Interviewer: The target is an archaeal ACT domain-containing protein.

Target sequence: MIQIDVEIRNRPGELGKLAQVLGEAGVNIGHISAQAGKTRAYVSLIVDQTATARSALKAAGYAAAQRTVLIVRLKDKPAALGELARRLGDAGVNIDSVVHLETAGGFAQLAIGVDDLAKARGLV

Starting minibinder: SEEEELLEAYLNRAKSLHEAGLAYVSRGELRKAERALERSLSVLREAAARGFDVSFQYELHEVMFNNVRRRIAS

Backbone model:
Amino acid sequence: MIQIDVEIRNRPGELGKLAQVLGEAGVNIGHISAQAGKTRAYVSLIVDQTATARSALKAAGYAAAQRTVLIVRLKDKPAALGELARRLGDAGVNIDSVVHLETAGGFAQLAIGVDDLAKARGLV
Amino acid sequence: SEEEELLEAYLNRAKSLHEAGLAYVSRGELRKAERALERSLSVLREAAARGFDVSFQYELHEVMFNNVRRRIAS
Repeated sequence: MIQIDVEIRNRPGELGKLAQVLGEAGVNIGHISAQAGKTRAYVSLIVDQTATARSALKAAGYAAAQRTVLIVRLKDKPAALGELARRLGDAGVNIDSVVHLETAGGFAQLAIGVDDLAKARGLV
Repeated sequence: SEEEELLEAYLNRAKSLHEAGLAYVSRGELRKAERALERSLSVLREAAARGFDVSFQYELHEVMFNNVRRRIAS
């Protein structure tokens, strides 16, 4: 699965502008999460048309990066993510992003960004 | 403090509703998603009416709400 990461200003209306660029390009947002700092906000997107989204964002002047993320299903318990993180860390795999996609049937589904996707797939 | 706890309660409820909305989107249940997302915005409006600055969260949740409504209307 492809995730797009975009850095924007943390100012009123900047999230709306980002969404409008995608909507005008005909791109549907399947998932969005964002973290706000003092002056910057960091947005993570999963969309239905990744190449179209990247082109539209570039044309609008955004700095966007894409990455392949690993989809995992974990028991919806406090320790489940920590246990996975420990297993990956013991194998030398770094987790650099976690996006919660949904919780259903006692399981949480997450998109995780890792520095060694091939190794991580064998450990989840 | 009581005010910090109240704000956290608003944010947690709005986040739960937003996440429920995202789950409905992933399943293609757009009308259910719309209702959950609208309720998340209503919670944030209530927090704003009490004087809390939730404008970033409101804008974030509003992005998905508008996206879902557009998909329903198409």

Designer: Every structure here is computed, and every outcome is a model's prediction of how well a variant's interface holds, not a measurement.

Interviewer: What happens with phenylalanine in place of the binder's His18?

Designer: It scores far above the starting design and becomes the parent. Either ring, on the binder's first helix, only grazes the target's Ile32, and the binder's Leu60 loses its contact with target Leu15. A less polar ring may suit this spot, but the contacts don't explain the gain.

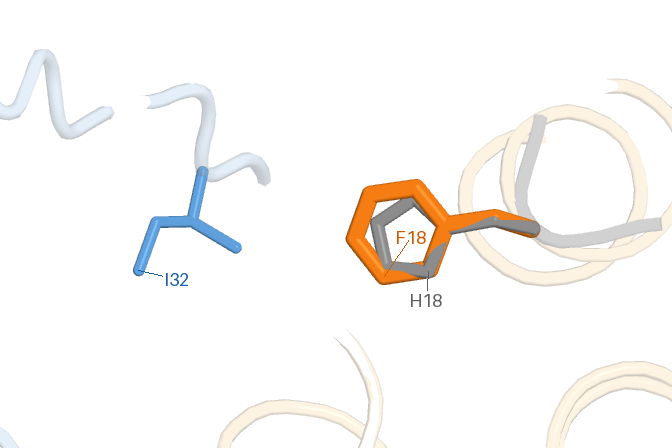
Phenylalanine in place of His18 near target Ile32, with the old side chain gray, the new one orange and target residues blue. Throughout, dashed lines are the polar contacts of just the one model drawn; the text goes by what most predictions agree on, which may be fewer bonds.

Interviewer: And tyrosine in place of Glu19, next door?

Designer: That design scores far below the parent. Glutamate only brushes the target's His100, whereas tyrosine rests against it. The ring's bulk or the lost charge may be the trouble; added contact is no guarantee of improvement.

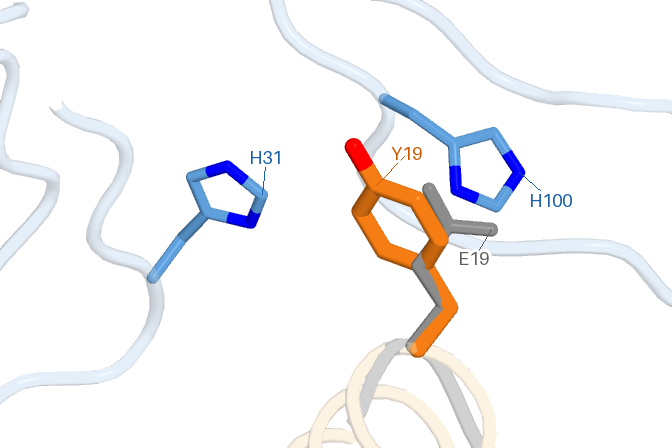
Tyrosine in place of Glu19, with target His31 and His100.

Interviewer: On the third helix, what about alanine in place of Glu59?

Designer: It scores below the parent. Glutamate hydrogen-bonds to the target's backbone from Gly13 through Gly16, where a loop becomes a helix, and lies against Gly13 and Leu15. Alanine keeps only the Leu15 contact. A helix's first turn has exposed amide groups that welcome negative charge, which alanine cannot supply.

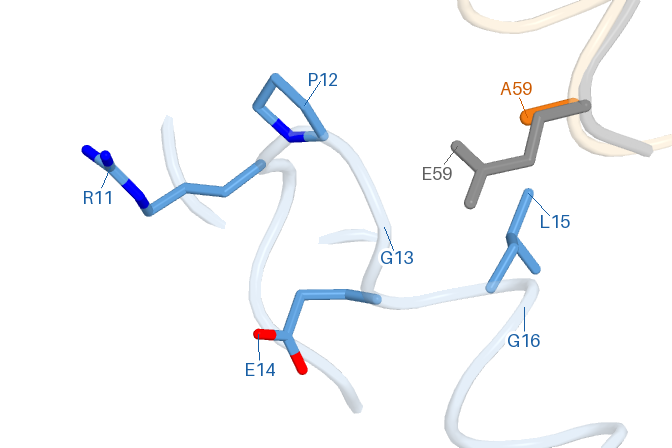
Alanine in place of Glu59, with target Arg11 through Gly16.

Interviewer: Take alanine in place of the binder's Lys15, together with methionine in place of Arg71.

Designer: The pair scores above the parent and is carried forward. Position 15, on the first helix, has no stable target contact either way. On the third helix, methionine rests on the target's Asn28, as arginine does. Both changes remove positive charge, but the contacts offer no explanation, and neither can take the credit alone.

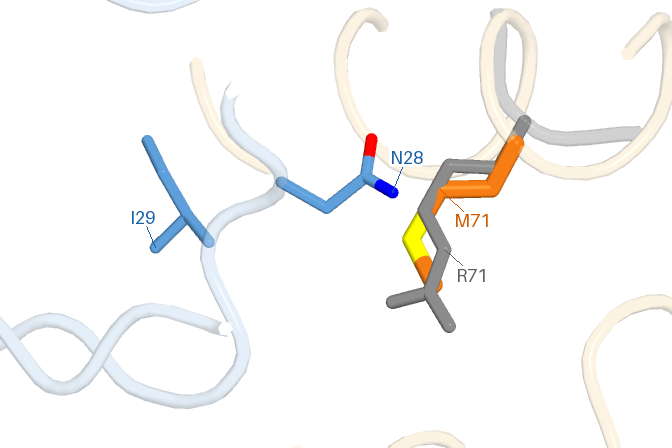
Methionine in place of Arg71, with target Asn28 and Ile29.

Interviewer: How does aspartate in place of Glu59 fare?

Designer: It scores about level with the parent, which stays. The shorter side chain loses the backbone hydrogen bonds and touches only the target's Leu15, while the binder's Ser26 gains a hydrogen bond to target Glu102. Since alanine loses the same bonds and does worse, I infer that the charge may matter more than the exact bonds.

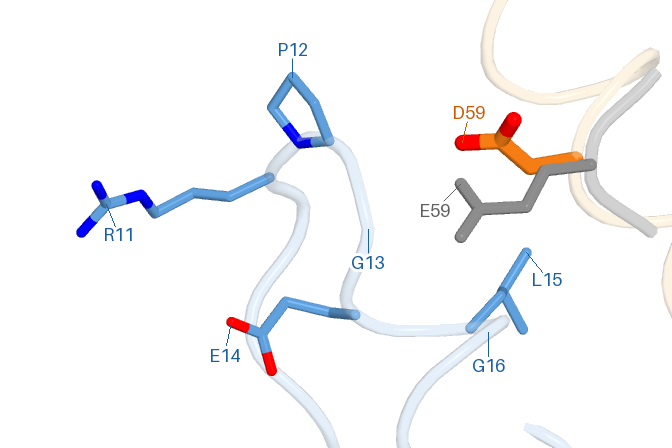
Aspartate in place of Glu59, with target Arg11 through Gly16.

Interviewer: Suppose we put alanine in place of Phe56 and tryptophan in place of Glu59.

Designer: The result is far below the parent, and the model cannot place the binder reliably. In the parent, Phe56 on the third helix covers the target's Leu15, Ala34, Gln35, Ala36 and Ala41. Shrinking it would uncover that largely nonpolar patch, while tryptophan brings bulk and no charge to the start of the target helix. Either could be responsible.

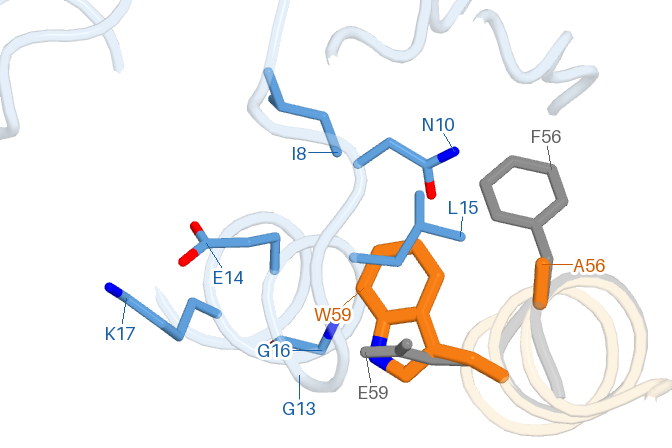
Alanine in place of Phe56 and tryptophan in place of Glu59, laid onto the parent's pose, with target Ile8, Asn10 and Gly13 through Lys17.

Interviewer: What about phenylalanine in place of Leu60, with leucine in place of Met64?

Designer: This scores far below the parent, with no dependable binding pose. Both sit on the third helix, where Leu60 meets the target's strand at Ile32 and Ala34, and Met64 meets Ile29 and Ile32. The replacements are still hydrophobic, so shape is the likelier problem, though I can't say at which position.

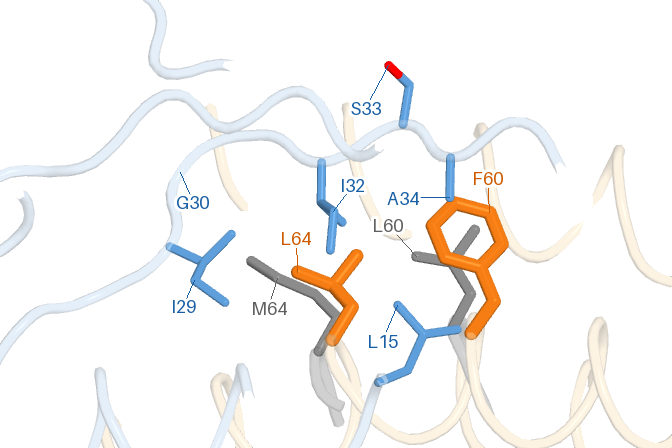
Phenylalanine in place of Leu60 and leucine in place of Met64, with target Leu15, Ile29, Gly30 and Ile32 through Ala34.

Interviewer: And aspartate in place of Glu19?

Designer: The score is essentially unchanged, so glutamate stays. In the current parent it hydrogen-bonds to the target's His100, while aspartate makes no lasting contact. That bond looks dispensable, which suggests tyrosine's penalty comes from size or lost charge.

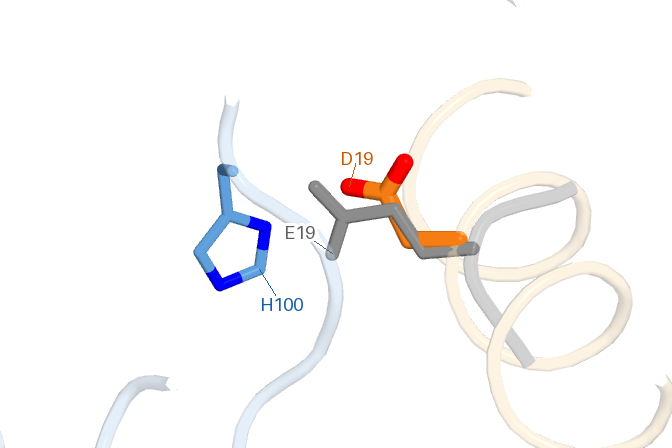
Aspartate in place of Glu19, with target His100.

Interviewer: What comes of methionine in place of Glu59 plus lysine in place of Asn67?

Designer: It lands far below the parent, and the binder's position becomes uncertain. The parent's Asn67, on the third helix, lies against the target's Ile29 and hydrogen-bonds to its backbone. Lysine may be too long to do the same, and methionine lacks glutamate's charge. Both backbone-binding residues change at once, so their effects can't be separated.

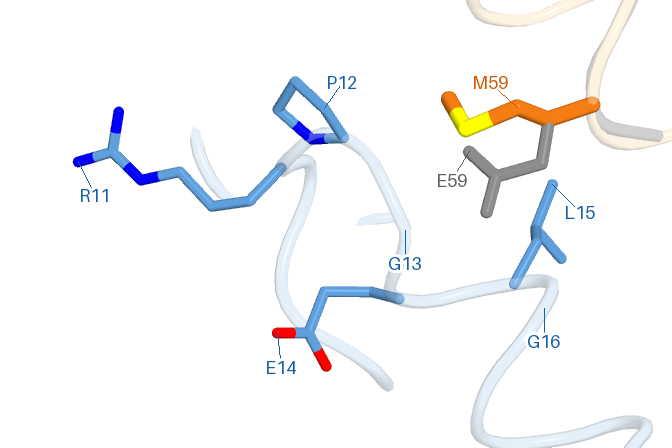
Methionine in place of Glu59, laid onto the parent's pose, with target Arg11 through Gly16.

Interviewer: Back on the first helix, what about glutamate in place of Ala23?

Designer: It scores on a par with the parent and isn't kept. Alanine touches the target's Glu102; glutamate reaches His100 too, but the binder's Arg27 loses its salt bridge to Glu102. The effects may cancel, or neither may matter much.

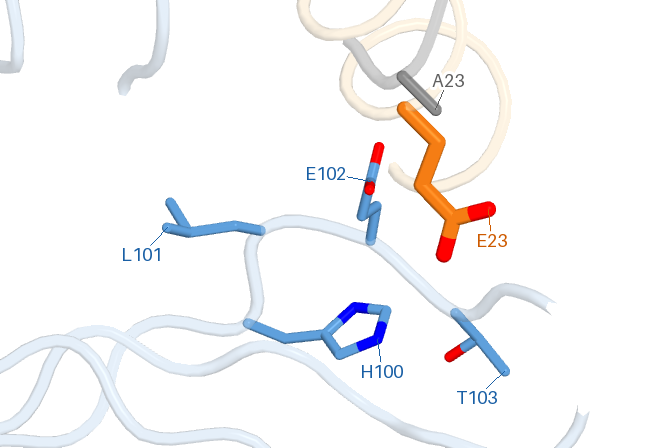
Glutamate in place of Ala23, with target His100 through Thr103.

Interviewer: Consider tyrosine in place of Leu60 and tryptophan in place of Val63.

Designer: Together they score far below the parent, leaving no trustworthy pose. Val63, a turn along from Leu60, fits against Leu15 and Ala19 on the target's helix. Large rings probably crowd the space between that helix and the strand. Both designs with an aromatic at position 60 fare badly, but each carries another change.

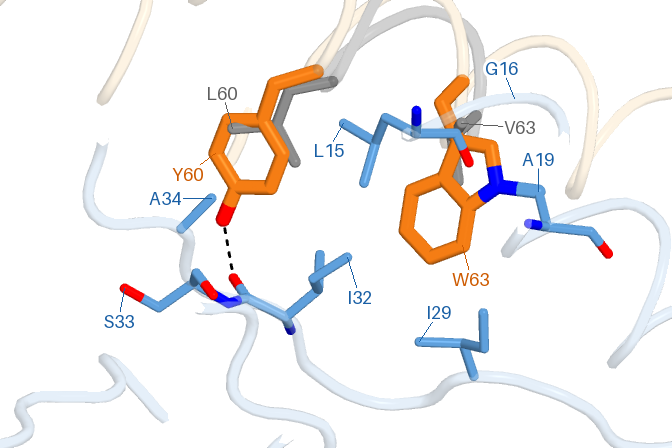
Tyrosine in place of Leu60 and tryptophan in place of Val63, with target Leu15, Gly16, Ala19, Ile29 and Ile32 through Ala34.

Interviewer: How about isoleucine in place of Glu59?

Designer: Far below the parent is where it scores, and this change alone leaves the model unsure where the binder sits. Isoleucine cannot hydrogen-bond to the target's backbone. It does worse than alanine, perhaps because it also pushes a branched, greasy group against those polar amides.

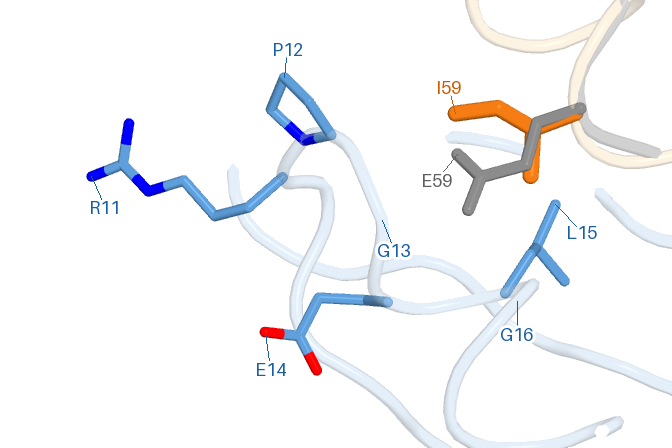
Isoleucine in place of Glu59, laid onto the parent's pose, with target Arg11 through Gly16.

Interviewer: And leucine in place of Ala23, with methionine in place of Phe56?

Designer: That scores far below the parent. Leucine still touches the target's Glu102, but methionine gives up the ring's broad coverage and only skims Asn10 and Ala36. The binder's Leu60 loses target Ala34, and the Arg27 salt bridge goes. That bridge also vanishes with glutamate at 23 without a penalty, so I suspect the missing ring, though it isn't isolated.

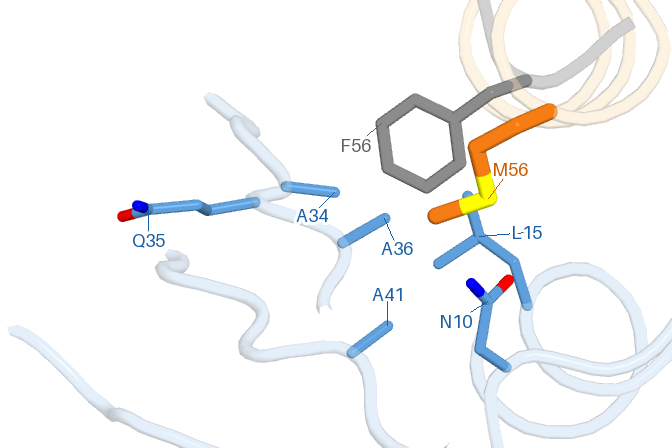
Methionine in place of Phe56, with target Asn10, Leu15, Ala34 through Ala36 and Ala41.

Interviewer: What about glutamate in place of Lys32, with aspartate in place of Glu59?

Designer: The score roughly matches the parent's, and neither change is kept. Position 32, on the binder's second helix, has no persistent target contact with either charge. Aspartate again touches only the target's Leu15, consistent with an acid being enough there.

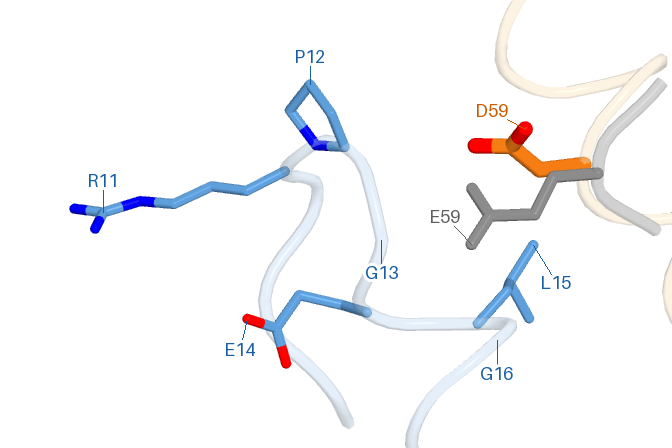
Aspartate in place of Glu59, with target Arg11 through Gly16.

Interviewer: And isoleucine in place of Val25?

Designer: It scores about the same, so valine remains. Both rest on the target's Gly30 from the first helix, and the binder's Ser26 picks up a hydrogen bond to target Glu102. There seems to be room for the extra carbon, but no reward.

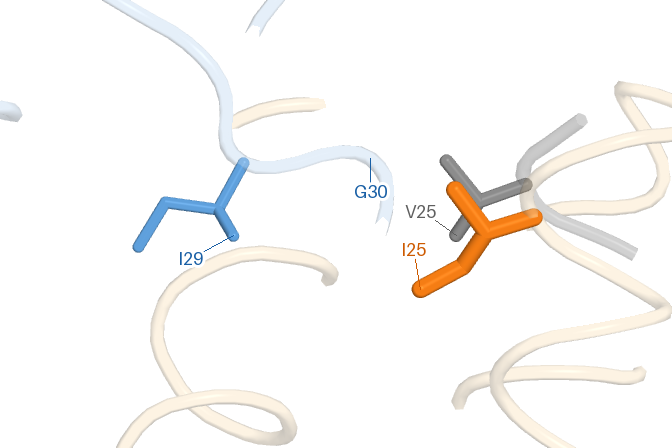
Isoleucine in place of Val25, with target Ile29 and Gly30.

Interviewer: What happens with valine in place of Leu22 and valine in place of Glu59?

Designer: The design scores far below the parent. On the first helix, Val22 still meets the target's His31, but Val25 loses target Gly30 and Arg27 loses its salt bridge. Val59 keeps only target Leu15, without the backbone bonds. That echoes isoleucine at 59, although shortening Leu22 may contribute.

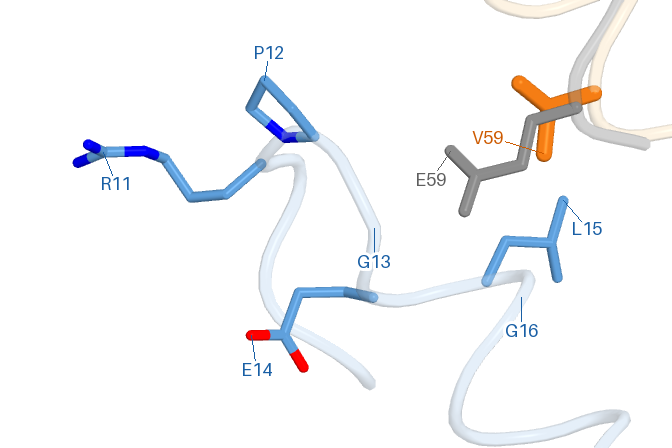
Valine in place of Glu59, with target Arg11 through Gly16.

Interviewer: Which design is best overall?

Designer: The one with phenylalanine in place of His18, alanine in place of Lys15 and methionine in place of Arg71. It scores far above the start, with a confidently predicted interface.

Final sequence: SEEEELLEAYLNRAASLFEAGLAYVSRGELRKAERALERSLSVLREAAARGFDVSFQYELHEVMFNNVRRMIAS

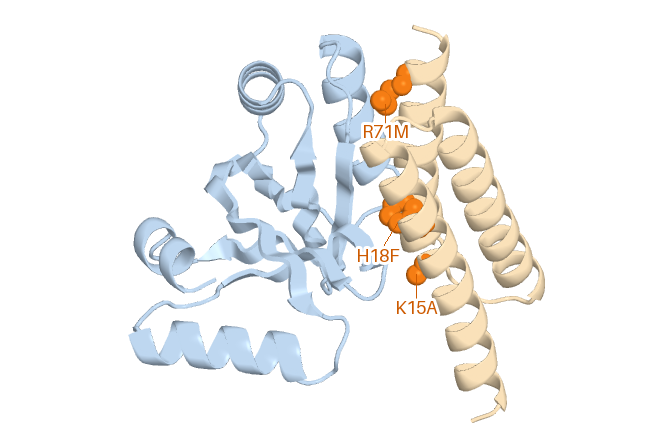
The whole final complex, with the target pale blue, the binder pale orange and side chains that differ from the start as orange spheres.

Interviewer: So what does this target want from a binder?

Designer: The predictions favor a third helix with closely fitting hydrophobic side chains: Phe56 over the target's Leu15 and Ala34 to Ala36, with Leu60, Val63 and Met64 along its helix and strand. Polar groups flank these, an acid at binder position 59 facing the target's Gly13 to Gly16 backbone, and Asn67 bonding to the backbone of target Ile29. The evidence for the acid is direct; the rest comes from contacts and paired changes.

They also favor phenylalanine at binder position 18, and Ala15 with Met71, while positions 23, 25 and 32 tolerate some variation. They argue against nonpolar residues at 59 and tyrosine at 19, where either acid serves, and, less certainly, against removing the ring at 56 or adding large rings at 60 and 63.